# A nanobody interface with a Bacillus KTSC domain-containing protein

The target, a KTSC domain-containing protein from Bacillus: MAHRCSHPYRIYSRKVEWNVQKVIETEYHLHLYDDRVVAEDREFRLADIYDVSYREQSSFGFLYLHTNHGLYPYKVYISPEDFIRQYRIAAGKAY

The starting binder, a 124-residue nanobody: QVQLQESGGGLVQAGGSLKLSCTASGLSDDIHYMGWFRQIARKKREFVASIIEDESNINYLDSVKGRFIISRDDAKNTLYLQMNSLKPEDTAVYYCAALVFLDPLSSSDYEQYWGQGTQVTVSS

Here is the predicted structure of the unmutated complex.
Amino acid sequence: MAHRCSHPYRIYSRKVEWNVQKVIETEYHLHLYDDRVVAEDREFRLADIYDVSYREQSSFGFLYLHTNHGLYPYKVYISPEDFIRQYRIAAGKAY
Amino acid sequence: QVQLQESGGGLVQAGGSLKLSCTASGLSDDIHYMGWFRQIARKKREFVASIIEDESNINYLDSVKGRFIISRDDAKNTLYLQMNSLKPEDTAVYYCAALVFLDPLSSSDYEQYWGQGTQVTVSS
């Protein structure tokens, strides 16, 4: 068991076949470790994350990583409350 | 595609105030996020304040909370940072940043843009 917790997010991508656009949705996971957050295409050291926040939309929401390199949005369909709580524990933040 | 220009920096005495501006040009209708970051000499760039989508989702660095006020004028595509009760430790180059979704149907295809920075110097 290598990580503290995980949270699913989805990536939408487009394909163009025969002049028709298709939207394809793929599920990935954010994995929280003691020292980092790992997404499908990148990693973030916890030291480089200033906060993790969540904004609800009607049928989905956004989980945001607030980093020293900018904001990284992740589209989520399940409330990331447990992920954020575990992040705050790992980062040594009050909760 | 999006260009950001900061202004309003300068030299101010401790306890004073400054108001920074950041004007976005180009394809600014799709800006999802705007924010302020700062680079203190010989330190990592750090987050200062942000607006995500609208003013109901504003975040501040703890050390500036209550002293700095971020706001946005959508008609002018301009982000502001009102900095009050300035301290010498607020001395830094202040950068404007924006995140734009490149595809309105794909929320994971985005680009981040940065301004050139504006110097704020707070003398004791």

The site consists mainly of target strands and a loop around His69 and Gly70. The binder's second complementarity-determining region (CDR2) starts against target Arg55, Tyr64 and His66, with CDR1 alongside at target Tyr64 and Leu71. CDR3 covers target Phe62, Leu71 and Pro73 and reaches target Arg14, while the framework meets target Tyr50 and the loop. Numbering is sequential along each chain and follows no antibody scheme.

All structures and binding effects are computational predictions, with no experimental measurement behind them. Each mutant is made from, and compared with, the best design so far, called the baseline.

## The CDR contacts across the site

The combination of Tyr33Trp, Asn57Tyr and Ser107Pro is predicted to strengthen the interaction with the target. Where Asn57 rested on target Arg55, Tyr57 hydrogen-bonds to target Asp51 and lies against Ser53 and His66. The larger Trp33 reaches target Gly70 as well as Leu71, and Pro107 adds target Lys75 to the existing Phe62 contact. Framework contacts also shift toward target Asn68. No mutation can be credited separately, and all three enter the baseline.

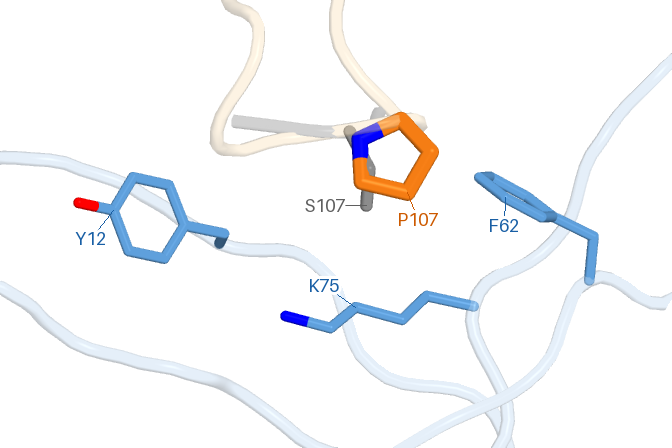
Ser107Pro with target Tyr12, Phe62 and Lys75, showing the old side chain in gray, the new one in orange and target residues in blue. Only one of the repeated predictions is pictured each time, with dashes for its possible hydrogen bonds; the text follows the consensus of the predictions, so the two can differ.

Following Ser50Gly, Leu99Phe and Tyr110Arg, predicted binding is greatly reduced. Leu99 and Tyr110 both lie against target Pro73, and neither replacement does: Phe99 keeps only target Leu71, while Arg110 turns to target Tyr72 and the Leu71 backbone. Gly50 gives up a faint contact with target Tyr50. Uncovering the nonpolar proline may contribute to the loss, and the baseline stands.

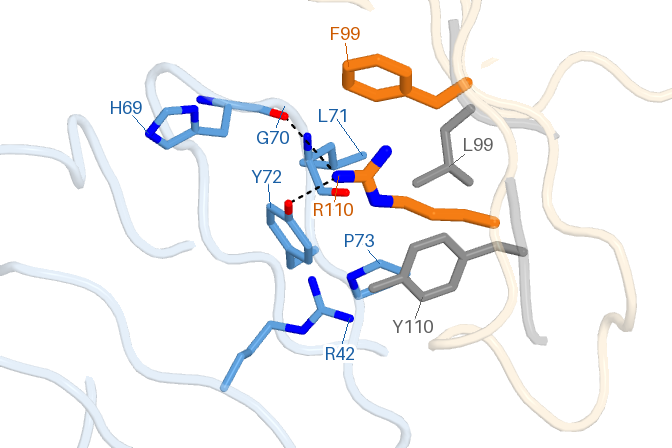
Tyr110Arg and Leu99Phe with target Leu71, Tyr72 and Pro73.

Computed affinity following Asp54Tyr, Ser56Gly, Leu105Val and Tyr110Asn turns out lower. Tyr54 touches target Arg55 without the former salt bridge, although binder Glu55 supplies another, and Gly56 makes no steady contact. Val105 leaves target Tyr12 for Phe60 and Lys75. The small, polar Asn110 scarcely reaches target Pro73, again suggesting that coverage there matters.

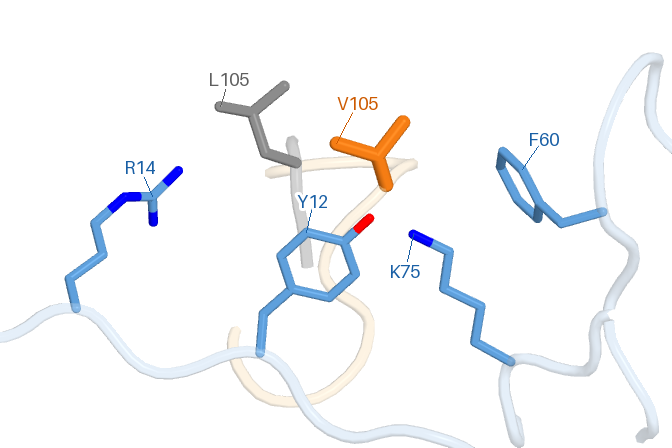
Leu105Val with target Tyr12, Arg14, Phe60 and Lys75.

Together, Ser56Phe, Tyr57Trp, Leu105Ala and Ser106Gly weaken the modelled interaction. Trp57, lacking the tyrosine hydroxyl, loses the bond to target Asp51 and settles on target Tyr54 and Arg55, while Phe56 finds no partner. Shortening binder residues 105 and 106 removes their contacts with target Tyr12, so either loop could be responsible.

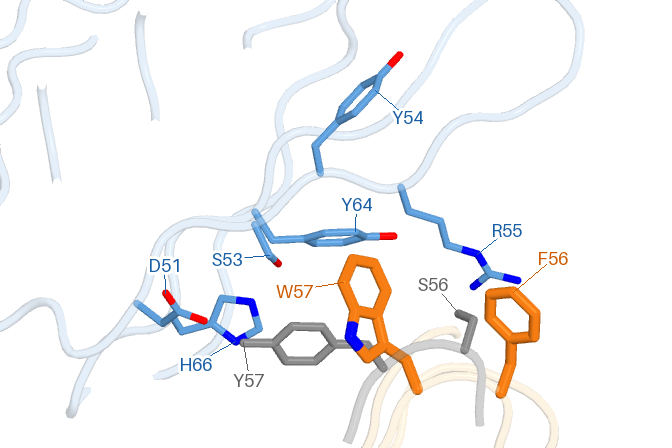
Tyr57Trp and Ser56Phe with target Asp51, Tyr54, Arg55 and His66.

## CDR3 beside target Tyr12

Following Leu105Asp alone, predicted binding is enhanced, and the mutation joins the baseline. The contacts do not explain the gain: leucine rested on target Tyr12, aspartate has no steady partner, and binder Lys44 loses its salt bridge to target Asp48.

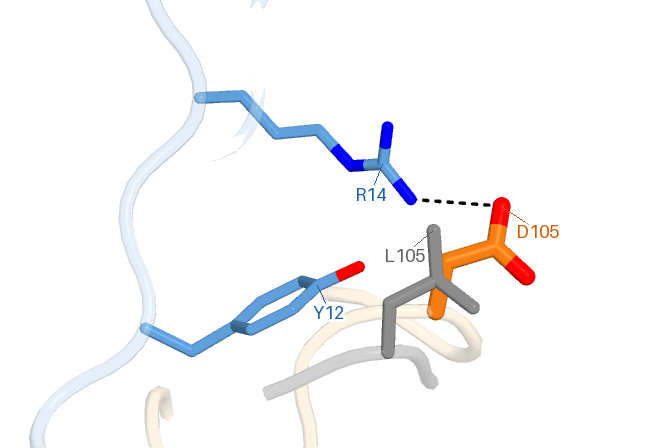
Leu105Asp with target Tyr12 and Arg14.

Predicted affinity following Ser106Asp turns out essentially unchanged. Aspartate lies against target Tyr12 as serine does, suggesting that this contact tolerates a charge. The baseline keeps serine.

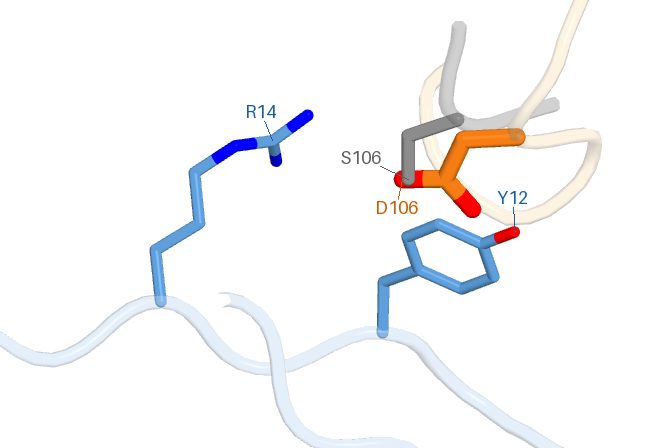
Ser106Asp with target Tyr12 and Arg14.

## CDR2 and the neighboring loops

The mutant carrying Ser50Arg, Tyr57Phe and Leu99Ile is predicted to interact far more weakly. It cannot be placed reliably on the target, so its contacts are unknown. Phenylalanine lacks the hydroxyl that bonds to target Asp51, arginine might crowd target Tyr50, and isoleucine branches differently from leucine, but these explanations remain conjecture.

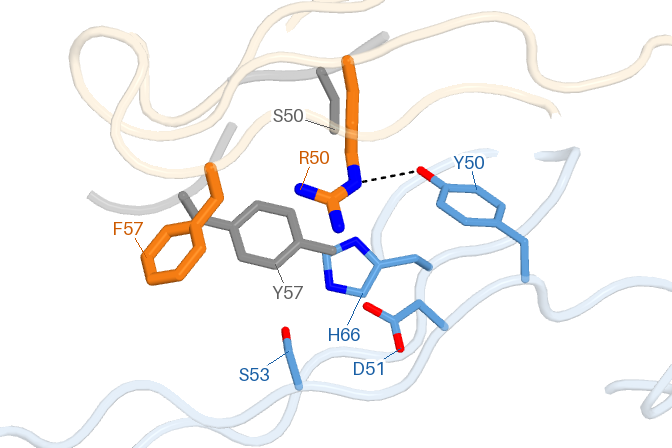
Tyr57Phe and Ser50Arg with target Tyr50, Asp51, Ser53 and His66.

Following Trp33Tyr, Tyr57His and Tyr110Gln, modelled binding is sharply reduced. His57 hydrogen-bonds to target Ser53 instead of Asp51 and leaves target His66 for Arg55 and Tyr64. Tyr33 no longer reaches target Gly70, though Gln110 keeps the contact with target Pro73. The framework also parts from target Asn68, and binder Leu99 from target Leu71, suggesting a wider change in how the nanobody sits.

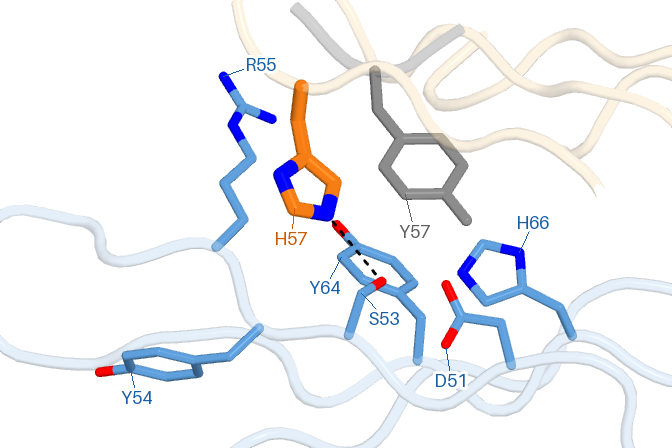
Tyr57His with target Asp51, Ser53, Arg55, Tyr64 and His66.

Computed affinity following Asp54Tyr, Asp105Thr and Pro107Leu turns out lower. Tyr54 forfeits the salt bridge to target Arg55, whereas Thr105 gains a hydrogen bond to target Arg14 and Leu107 stays on target Phe60 and Phe62. Binder Tyr57, though not mutated, loses its contacts with target Asp51 and His66, so part of the cost may be indirect.

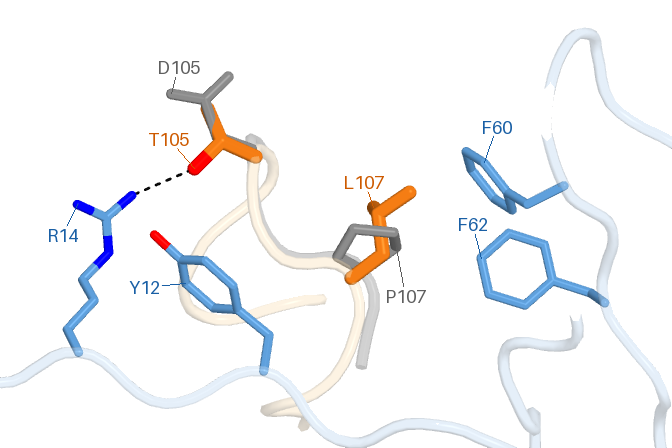
Pro107Leu and Asp105Thr with target Arg14, Phe60 and Phe62.

The thing to know about Glu53Ile is that it leaves the predicted interaction much as it was. Isoleucine cannot keep the salt bridge to target Arg55, but binder Glu55 forms one, which may compensate. The baseline does not change.

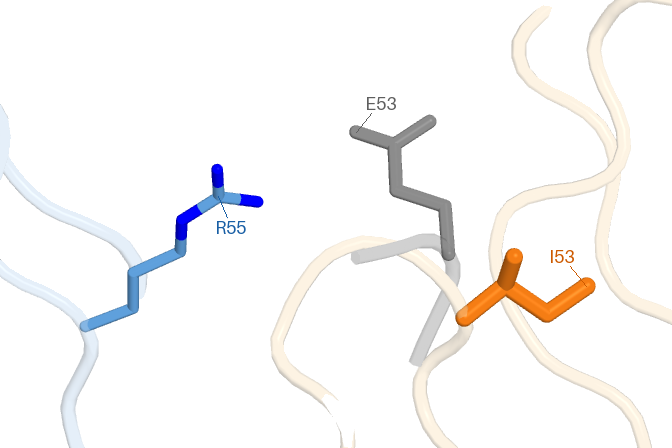
Glu53Ile with target Arg55.

Following Ser28Thr, Ser50Thr, Glu53Ile and Ser106Asp, predicted binding is enhanced, and all four are carried forward. Thr50 hydrogen-bonds to target Tyr50, which serine only grazed. Thr28 has no steady contact, Ile53 gives up the bridge to target Arg55, and Asp106 remains on target Tyr12. Since the last two mutations were each neutral alone, Thr50 is a plausible contributor, perhaps because its methyl group orients the hydroxyl, but its effect is not isolated.

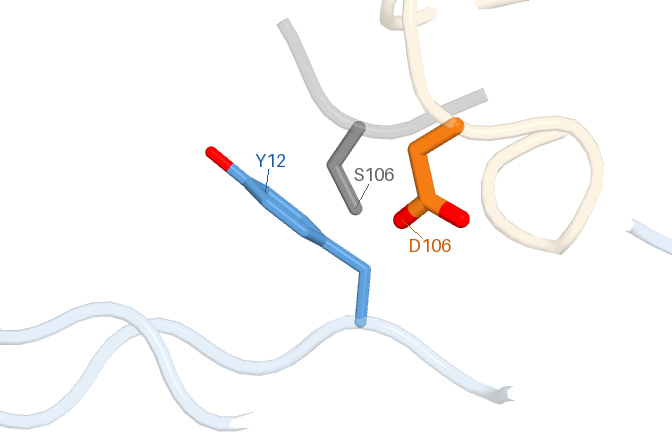
Ser106Asp with target Tyr12.

Modelled affinity following Thr50Ser, Tyr57Leu and Pro104Glu turns out far lower than that of the new baseline. Ser50 loses the hydrogen bond to target Tyr50, while Leu57 cannot bond to target Asp51 and only brushes Ser53 and His66. Binder residue 104 has no steady contact in either form, which points toward the CDR2 mutations.

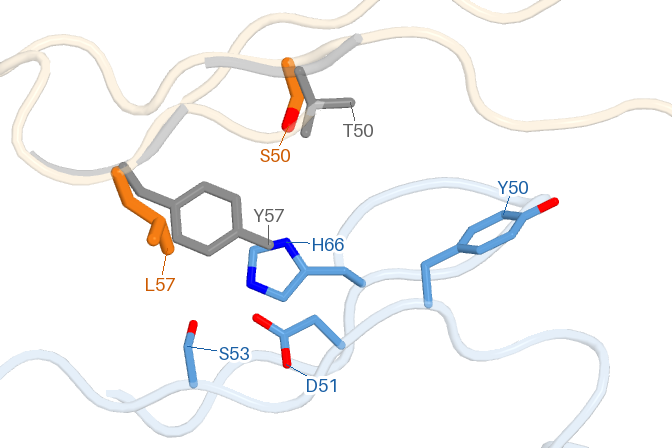
Tyr57Leu and Thr50Ser with target Tyr50, Asp51, Ser53 and His66.

Together, Asp54Tyr, Ser56Lys, Asp105Leu and Pro107Ala leave the computed interaction about the same, and none is adopted. Binder residues 54 and 56 lose touch with target Arg55, at the cost of a salt bridge. Meanwhile, Leu105 makes a backbone hydrogen bond to target Lys75, Ala107 keeps proline's partners and adds target Tyr74, and binder Asn59 bonds to target Asp51. Gains and losses may cancel.

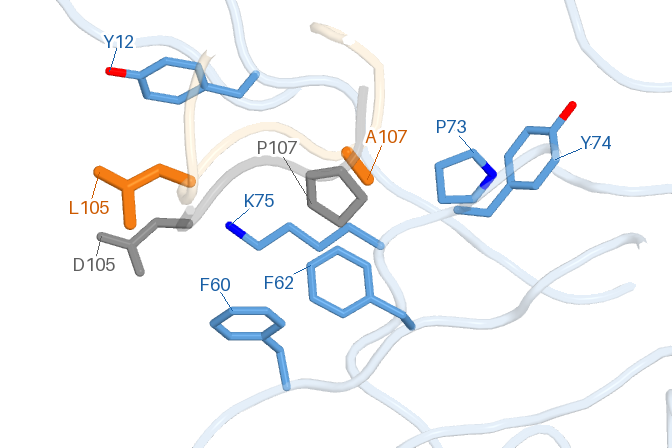
Pro107Ala and Asp105Leu with target Phe62, Pro73, Tyr74 and Lys75.

Following Asp29His, Ile53Glu, Tyr57Ile and Pro104Glu, predicted binding is greatly reduced. Ile57 abandons target Asp51, Ser53 and His66 for Arg55 and Tyr64, while binder residues 29 and 104 remain without steady partners. Glu53 restores its salt bridge to target Arg55, apparently too little to offset the missing tyrosine.

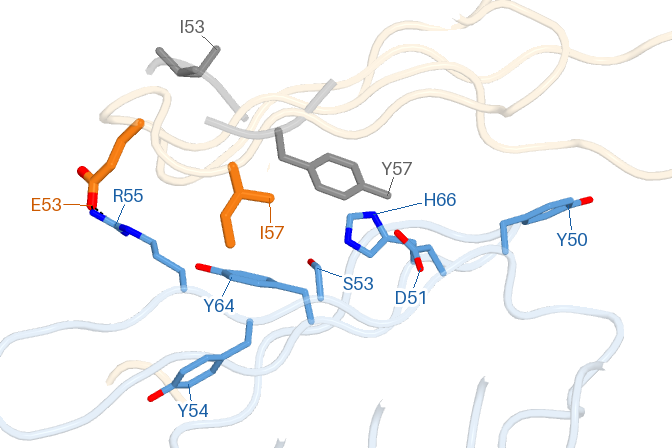
Tyr57Ile and Ile53Glu with target Asp51, Arg55, Tyr64 and His66.

## The patches around target Leu71 and Asp51

Computed affinity following Leu99Met, Asp103Glu, Pro104Arg and Ser108Lys turns out much lower. Met99 keeps target Pro73 but loses Leu71, and Lys108 leaves target Ile11. Glu103 preserves the salt bridge to target Arg14, and Arg104 merely skims target Ser13. Binder Thr50 also loses its hydrogen bond. Poorer packing and added positive charge near a basic part of the target are both possible causes.

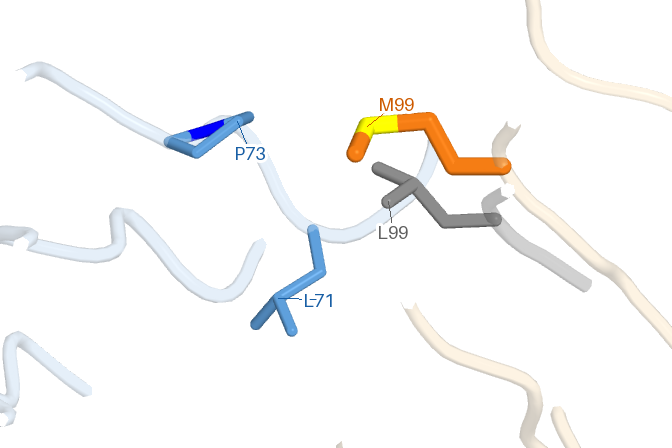
Leu99Met with target Leu71 and Pro73.

The combination of Thr50Ile, Asp54Ala, Tyr57Gln and Gln112Trp is predicted to weaken the interaction severely. No dependable arrangement of the complex emerges, so new contacts cannot be assigned. The replaced residues made polar bonds to target Tyr50, Arg55, Asp51 and the Leu71 backbone, respectively, and disturbing them together may be more than the interface can absorb.

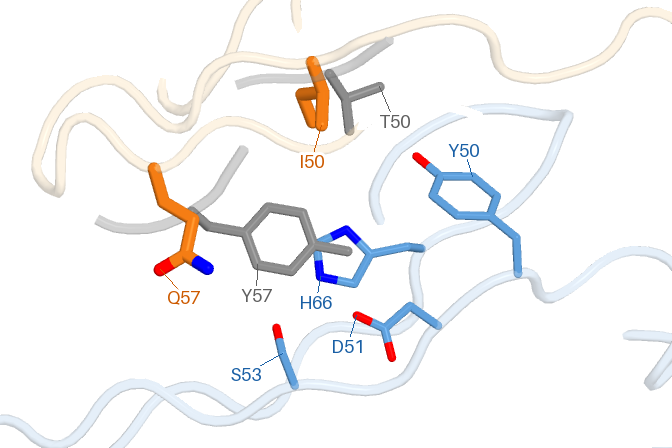
Tyr57Gln and Thr50Ile, laid onto the baseline's pose, with target Tyr50, Asp51, Ser53 and His66.

Following Thr50Asn, Tyr57Asn, Leu99Thr and Asp106Asn, modelled binding is greatly reduced. Asn50 hydrogen-bonds to target Tyr50 and His66, and Asn106 to the target Tyr12 backbone. However, Asn57 has no steady contact, Thr99 loses target Pro73 and hardly meets Leu71, and binder Phe101 comes off target Phe62. The added hydrogen bonds seem a poor exchange for the packing of larger side chains.

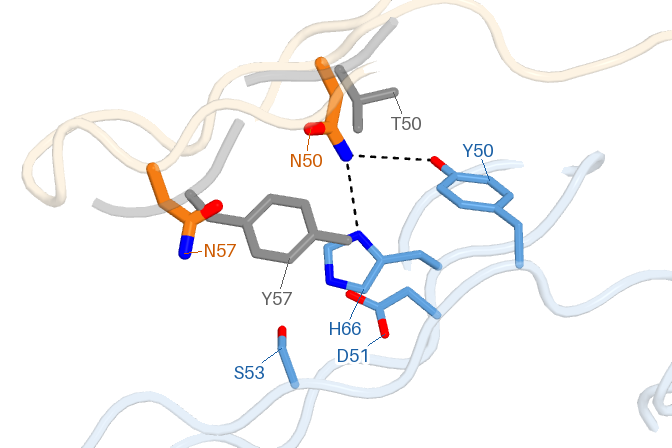
Tyr57Asn and Thr50Asn with target Tyr50, Asp51, Ser53 and His66.

Predicted affinity following Gln112Thr turns out about the same, and glutamine stays in the baseline. The shorter threonine loses both the contact with target Gly70 and the hydrogen bond to the target Leu71 backbone. These probably contribute little overall, perhaps because water can satisfy the same polar groups.

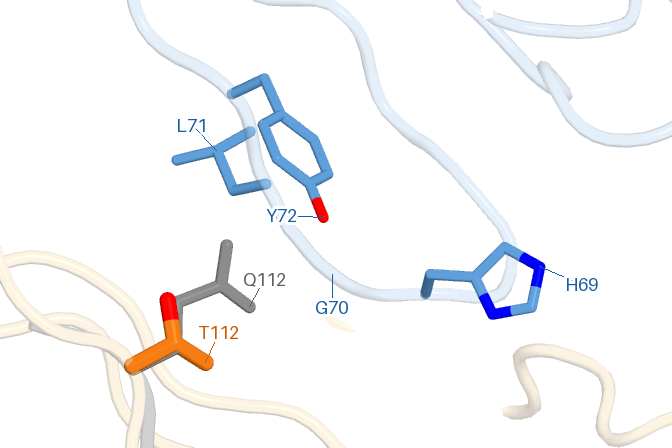
Gln112Thr with target His69, Gly70, Leu71 and Tyr72.

The mutant carrying Thr50Ser, Tyr57Glu and Gln112Leu is expected to interact far more weakly. Glu57 hydrogen-bonds to target Ser53 but places a negative charge beside target Asp51, where repulsion is a likely penalty. Ser50 and Leu112 lose the hydrogen bonds to target Tyr50 and Leu71, and binder Trp114 separates from target His69.

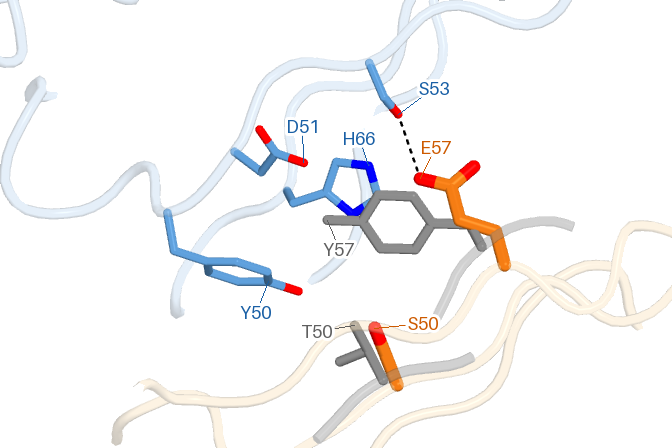
Tyr57Glu and Thr50Ser with target Tyr50, Asp51, Ser53 and His66.

## The interface as a whole

The best design combines Ser28Thr, Tyr33Trp, Ser50Thr, Glu53Ile, Asn57Tyr, Leu105Asp, Ser106Asp and Ser107Pro. Its interface is modelled with confidence, and it is predicted to bind far better than the starting nanobody.

Its sequence: QVQLQESGGGLVQAGGSLKLSCTASGLTDDIHWMGWFRQIARKKREFVATIIIDESYINYLDSVKGRFIISRDDAKNTLYLQMNSLKPEDTAVYYCAALVFLDPDDPSDYEQYWGQGTQVTVSS

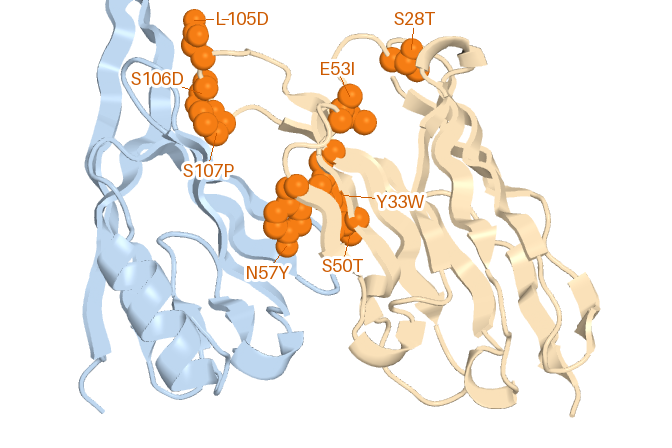
The whole final complex, with the target in pale blue, the binder in pale orange and side chains that differ from the start as orange spheres.

In CDR2, the predictions favor tyrosine at position 57, whose ring can lie against target Ser53 and His66 while its hydroxyl reaches Asp51. Every mutant replacing it fares worse, although each carries other mutations too. They also favor threonine at binder position 50, as a compact hydrogen-bonding partner for target Tyr50.

Over target Phe62, Leu71 and Pro73, the favored design supplies nonpolar and aromatic surface through Trp33, Leu99, Phe101, Pro107 and Tyr110. Leucine appears particularly suited to position 99, since phenylalanine, isoleucine, methionine and threonine all accompany large predicted losses, again in combinations. Binder Asp54 and Asp103 pair with target Arg55 and Arg14, though the former bridge can be lost without net cost when other contacts form. Aspartate is preferred to leucine at binder position 105 when tested alone, while positions 53, 106 and 112 tolerate the single mutations tried.

The predictions argue against a negative charge facing target Asp51, against giving up the binder's tyrosine there, and against trading coverage of target Leu71 and Pro73 for extra polar contacts.